Student: The target is a DUF2845 domain-containing protein from Salinicola, possibly just one domain of it: MDLPWTRAKLGLWLTASVLIGMTGSAHAMRCDDGLTADGDSPEQVLSKCGTPASRVIELPQKRGGHVIEGAVTVERWVYGPRSGARYHLRFVAGKLVDEAVEIVP

The starting binder is this nanobody: QLQLVESGGGLVQAGGSLRLSCTASGRATIMGWFRQGPGKEREFVALIKESDGRTYYADSVKGRFTISRDNAKNTLYLQMNSLKSEDTAVYYCAALQLSSSGPGPSYYWGKGTRVTVSS

Where do they meet?

Tutor: On a patch of target strands and loops, where hydrophobic Val72, Val74, Val92 and Val97 lie alongside charged Asp38, Arg90 and Asp98. Numbering runs sequentially along each chain, without an antibody scheme. Every structure and effect on binding here comes from computation rather than experiment. Each round makes one mutation in the template, the best design so far.

Student: Does Leu98→Lys make the binder less effective at binding the target?

Tutor: Yes, it is predicted to be far less effective. Leu98, in the binder's CDR3 loop, rests against target Arg90, and with lysine no reliable binding pose emerges. Repulsion between the positive charges is a plausible cause. Leucine stays.

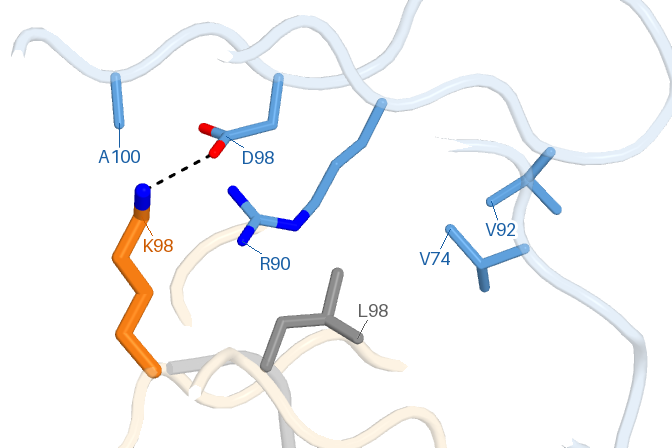
Leu98→Lys, with the old side chain gray, the new one orange, and target residues, including Arg90, Val92 and Asp98, blue. Throughout, dashed lines are the polar contacts of just the one model drawn; the discussion ignores those that don't recur across predictions.

Student: How does Thr29→Tyr affect recognition of the target?

Tutor: Predicted recognition improves. Thr29 in CDR1 has no lasting contact, whereas tyrosine lies against target Arg90 and hydrogen-bonds to target Asp98, probably thanks to its longer reach. The pose shifts: binder Ile30 gains target Val92, and binder Ser99 loses its backbone hydrogen bond to Arg90. This becomes the template.

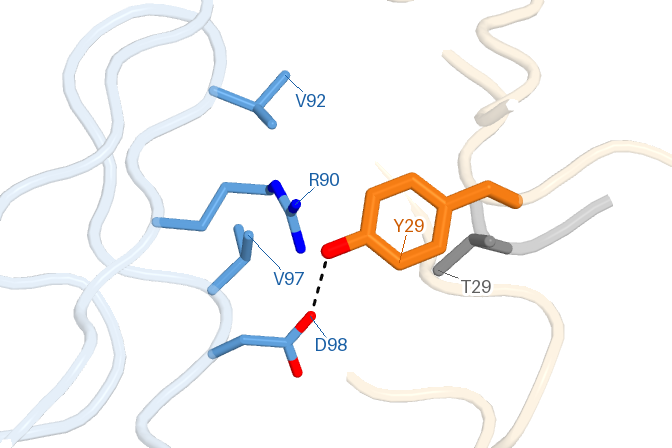
Thr29→Tyr with target Arg90, Val92, Val97 and Asp98.

Student: So if I introduce Leu96→Phe, does binding go down?

Tutor: No, predicted binding holds steady. This CDR3 leucine touches target Val74 and Val92, while phenylalanine touches Val72 instead, and binder Tyr108 picks up target Arg63. Trading one hydrophobic contact for another seems to bring no net gain, so the template keeps leucine.

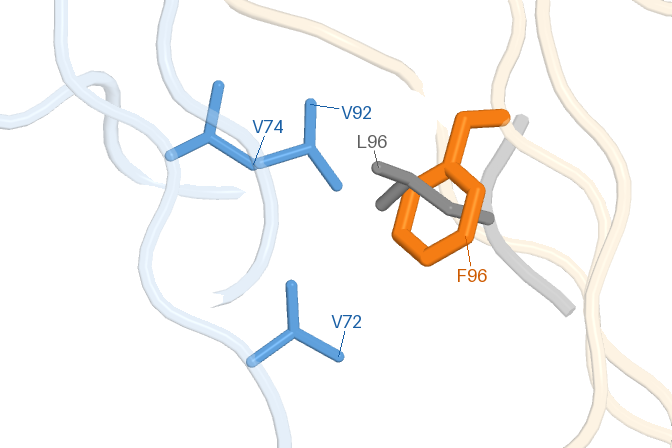
Leu96→Phe with target Val72, Val74 and Val92.

Student: Is Lys49→Ile an upgrade?

Tutor: No, a large predicted downgrade. Lys49 in CDR2 donates a hydrogen bond to the backbone of target Val97 and forms a salt bridge with target Asp98. Isoleucine can do neither, which may be why the variant cannot be placed with confidence. Lysine is retained.

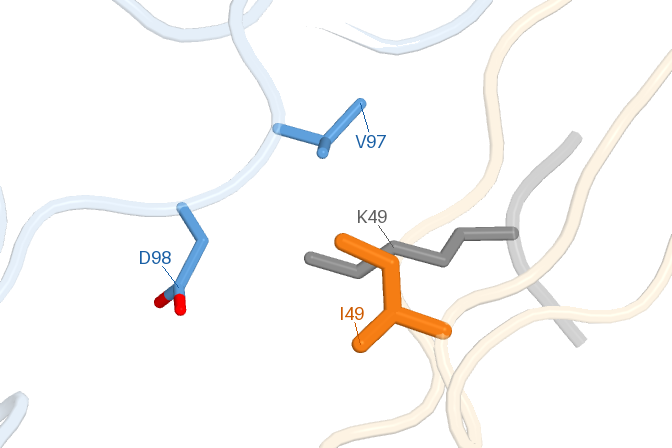
Lys49→Ile with target Val97 and Asp98.

Student: Does the Ser106→Ile variant bind more tightly than the template?

Tutor: No, it is expected to bind about as tightly. The CDR3 serine hydrogen-bonds to target Gln61, whereas isoleucine leans on Gln61 and Arg63. Binder Trp109 also loses target Ala71. Gains and losses apparently cancel, and serine stays.

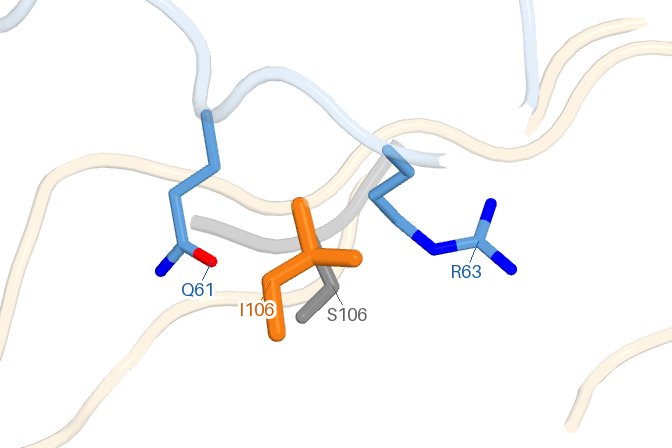
Ser106→Ile with target Gln61 and Arg63, the old binder overlaid on the new pose.

Student: Compared with the template, has binding improved in the Ile30→Trp version?

Tutor: No, computed binding declines sharply. Ile30 in CDR1 nestles against target Val92 and Val97, and the tryptophan variant has no dependable pose. Tryptophan is hydrophobic too, but its double ring is probably too bulky here. The mutation is dropped.

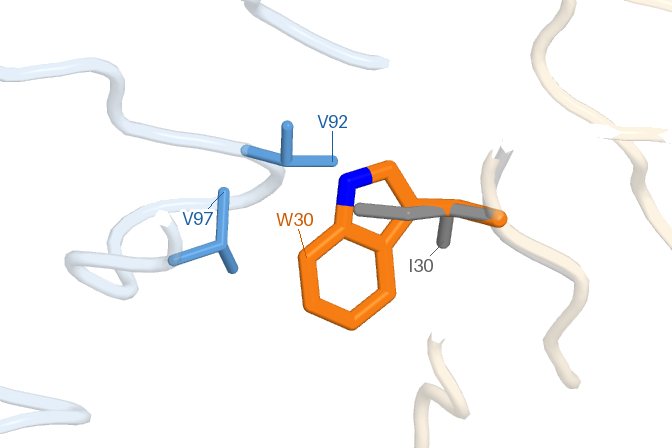
Ile30→Trp with target Val92 and Val97, the variant overlaid on the earlier design's pose.

Student: Does Ile30→Asp make the binder less effective?

Tutor: Yes, far less effective in the prediction, and again the pose is uncertain. Aspartate is small, so the likelier problem is a charge stripped of water beside the two target valines. Together, these rounds suggest a need for a moderately sized hydrophobic side chain. Ile30 stays.

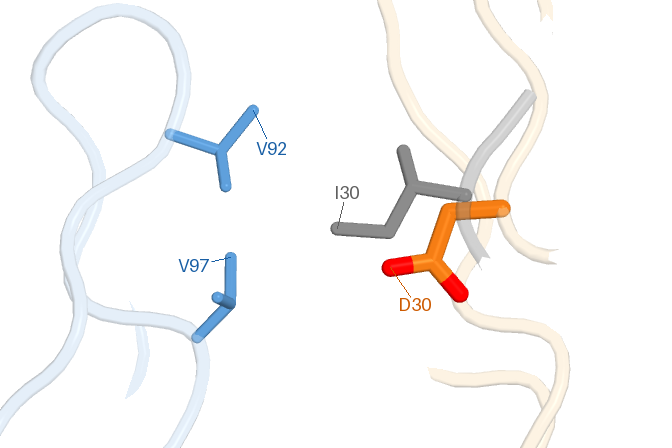
Ile30→Asp with target Val92 and Val97, the variant overlaid on the earlier design's pose.

Student: Help me understand what Pro105→Tyr does to recognition.

Tutor: Modelled recognition improves. Proline in CDR3 contacts target Glu58, Pro60 and Val74, with a backbone-to-backbone hydrogen bond to Gln61. Tyrosine keeps all that and adds Leu59, so its broad ring seems to cover this loop better. Elsewhere, binder Tyr108 gains target Gly64, binder Trp109 gains target His66 and Val67, and binder Tyr107 loses target Val72. The template now carries Thr29→Tyr + Pro105→Tyr.

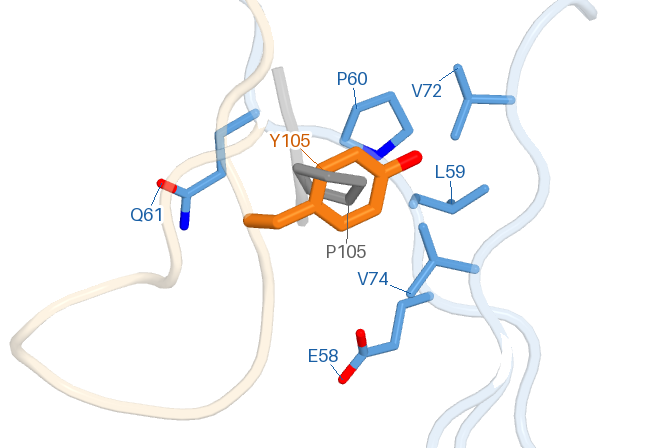
Pro105→Tyr with target Glu58, Leu59, Pro60, Gln61, Val72 and Val74.

Student: If I introduce Leu98→Asp, does binding go down?

Tutor: No, it is predicted to hold steady. Binder Leu98 only grazes target Arg90 in this template. Aspartate forms a salt bridge with that arginine, while binder Trp109 loses target His66 and Val67. Tolerance of a negative charge fits the idea that lysine is repelled here, but a new salt bridge need not bring a net gain. The template keeps leucine.

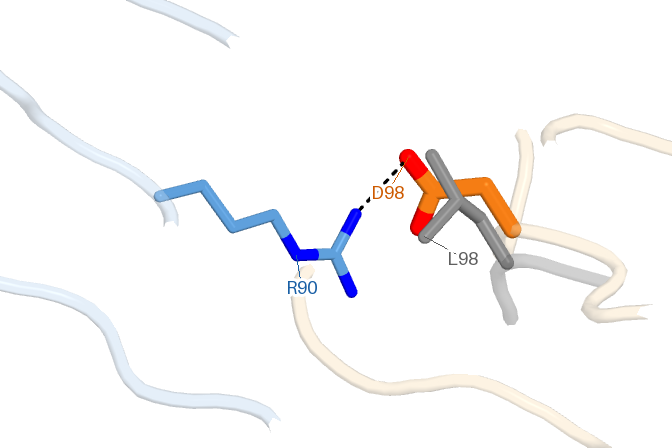
Leu98→Asp with target Arg90.

Student: Is Tyr105→Arg an upgrade?

Tutor: No, a predicted downgrade. Arginine gives up tyrosine's contacts with the target's Glu58 to Gln61 loop and Val74. It forms a salt bridge with target Asp98 but also presses against the like-charged Arg90. In the shifted pose, binder Tyr107 moves from target Pro60 to Val74, binder Leu96 loses target Val92, and binder Tyr57 loses a backbone hydrogen bond to target Lys95. The salt bridge apparently cannot repay all that, and Tyr105 stays.

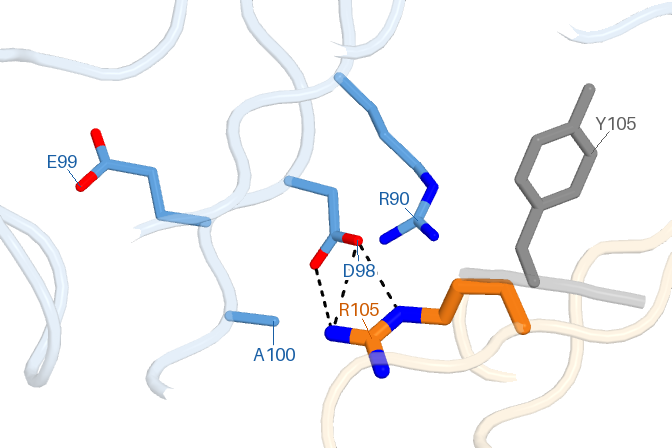
Tyr105→Arg with target Arg90, Asp98, Glu99 and Ala100, the old binder overlaid on the new pose.

Student: Does the Tyr105→Phe variant bind more tightly than the template?

Tutor: No, about as tightly, by the prediction. Phenylalanine reproduces tyrosine's contacts with target Glu58, Leu59, Pro60 and Val74, and the backbone bond to Gln61. That suggests the ring does the work and the hydroxyl is dispensable. The template is unchanged.

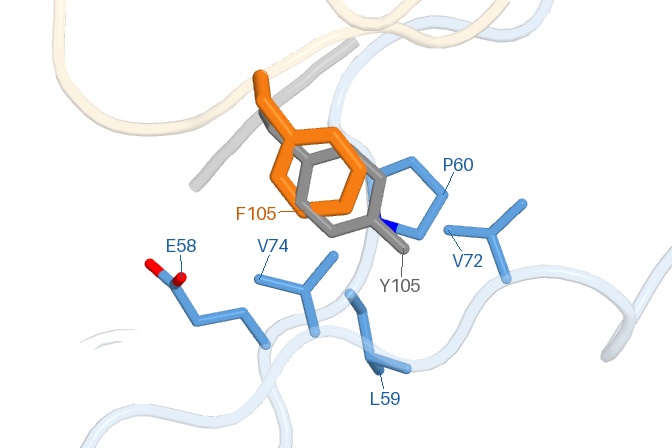
Tyr105→Phe with target Glu58, Leu59, Pro60, Val72 and Val74.

Student: Against the template, does the Pro103→Thr version show improved binding?

Tutor: No, computed binding is on a par. This CDR3 proline just brushes target Glu58 and Arg76, and threonine holds no stable contact, so there seems little to lose. Binder Tyr105 gains a hydrogen bond to the backbone of target Glu58, without evident benefit. Proline remains.

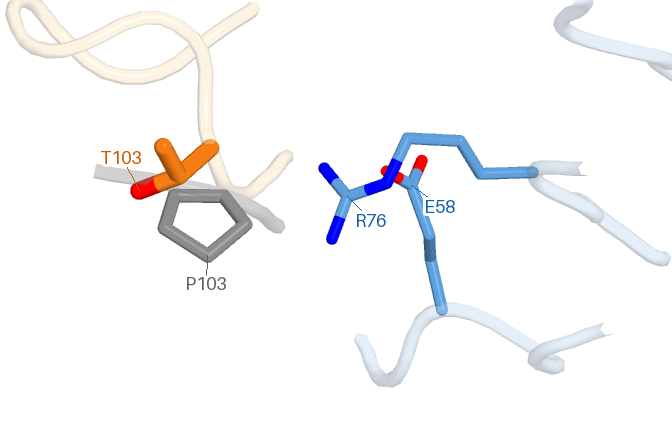
Pro103→Thr with target Glu58 and Arg76.

Student: Does Tyr29→Ser render the binder less effective?

Tutor: Yes, it is predicted to be less effective. Serine loses tyrosine's contacts with target Arg90 and Asp98, including the hydrogen bond, and binder Lys49 loses its salt bridge to that aspartate. New hydrogen bonds from the binder's Gly104 backbone to target Glu58, and binder Tyr107 to target Arg63, do not appear to compensate. Serine and threonine both have hydroxyls, so tyrosine's advantage probably lies in its ring and reach. Tyr29 stays.

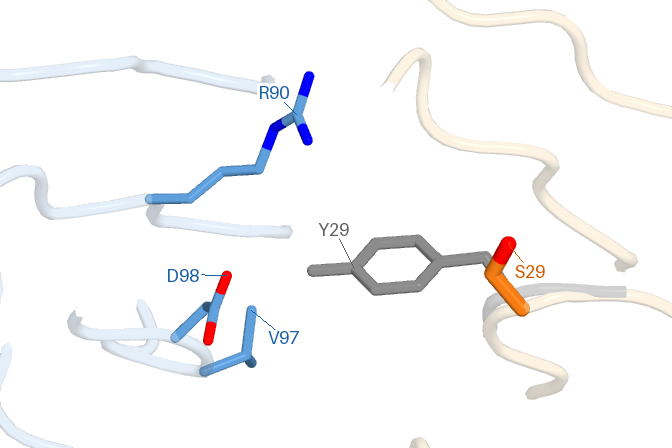
Tyr29→Ser with target Arg90, Val97 and Asp98.

Student: What is the effect of Tyr107→Leu on recognition?

Tutor: Predicted recognition improves. The CDR3 tyrosine sits against target Pro60 and Val67, while leucine settles onto Val72. A smaller aliphatic side chain may fit that valine more snugly, though the contacts alone do not explain the gain. Leu107 joins the template.

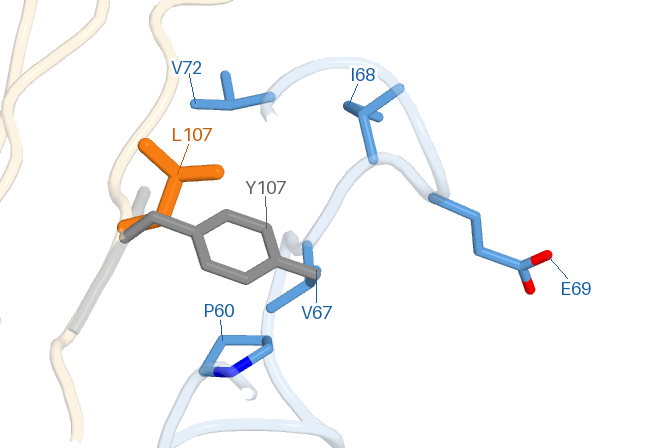
Tyr107→Leu with target Pro60, Val67, Ile68, Glu69 and Val72.

Student: So if I introduce Gly104→Met, does binding drop?

Tutor: No, modelled binding holds steady. Glycine in CDR3 hardly meets target Glu58 and Leu59, whereas methionine lies along Leu59 and Gln61. Binder Pro103 and Tyr105 gain backbone hydrogen bonds to target Leu59, but binder Leu96 loses target Val92, which may offset them. Glycine is kept.

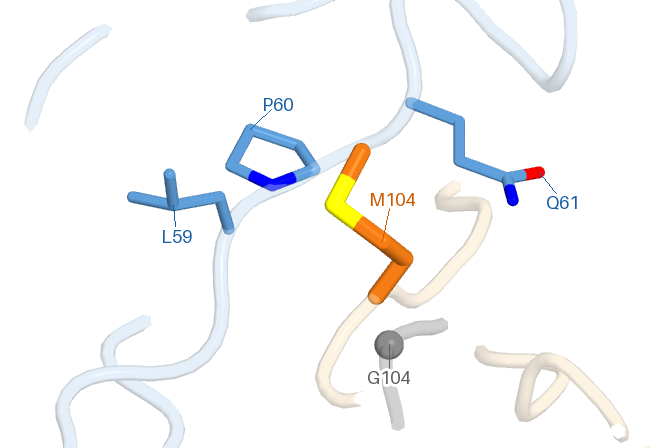
Gly104→Met with target Leu59, Pro60 and Gln61.

Student: Is Tyr108→Gln an upgrade?

Tutor: No, the prediction makes it more of a sidegrade. At this end of CDR3, neither residue keeps a consistent hold on the target, which probably explains the indifference. Binder Tyr105 gains a backbone bond to target Leu59, while binder Leu96 loses target Val92. Tyr108 stays.

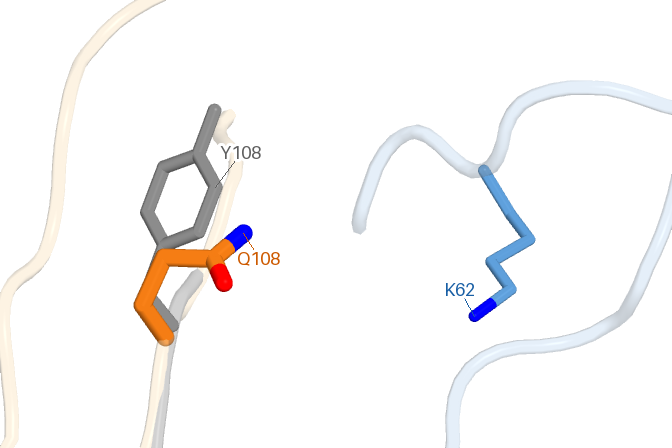
Tyr108→Gln with target Lys62.

Student: Which design comes out best overall?

Tutor: The one with Thr29→Tyr + Pro105→Tyr + Tyr107→Leu. It is predicted to bind far better than the starting nanobody, although confidence in its modelled interface is only moderate. Its sequence is: QLQLVESGGGLVQAGGSLRLSCTASGRAYIMGWFRQGPGKEREFVALIKESDGRTYYADSVKGRFTISRDNAKNTLYLQMNSLKSEDTAVYYCAALQLSSSGPGYSLYWGKGTRVTVSS

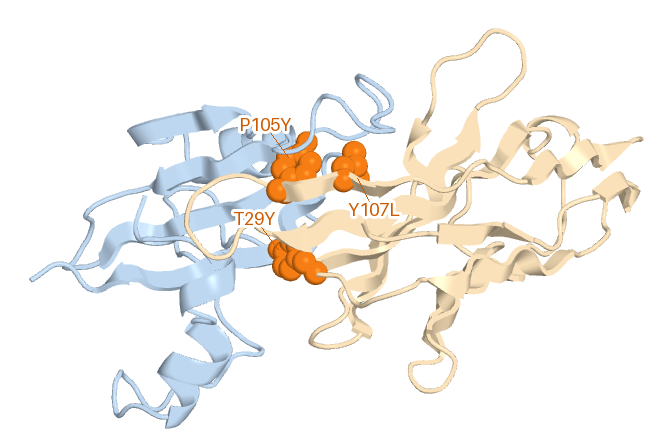
The whole final complex, with the target pale blue, the binder pale orange, and side chains that differ from the start as orange spheres.

Student: So what does this target want from a binder?

Tutor: In CDR1 and CDR2, the predictions favor tyrosine at binder position 29 to reach target Arg90 and Asp98, a compact hydrophobic residue like isoleucine at 30 against target Val92 and Val97, and lysine at 49 for target Asp98 and the Val97 backbone. In CDR3, they favor an aromatic ring at 105, tyrosine or phenylalanine, along the target's Glu58 to Gln61 loop, and leucine at 107 on target Val72.

Binder Arg54 and Tyr56 also engage target Asp38, and binder Phe34, Phe44, Leu47 and Trp109 cover largely hydrophobic surface, but no round tests their importance. The mutations tried at binder positions 96, 103, 104, 106 and 108 make little predicted difference, even when they add contacts. The predictions argue against great bulk or negative charge at binder position 30, a short side chain at 29, a hydrophobic replacement for Lys49, and positive charge at 98 or 105, where it can end up beside target Arg90.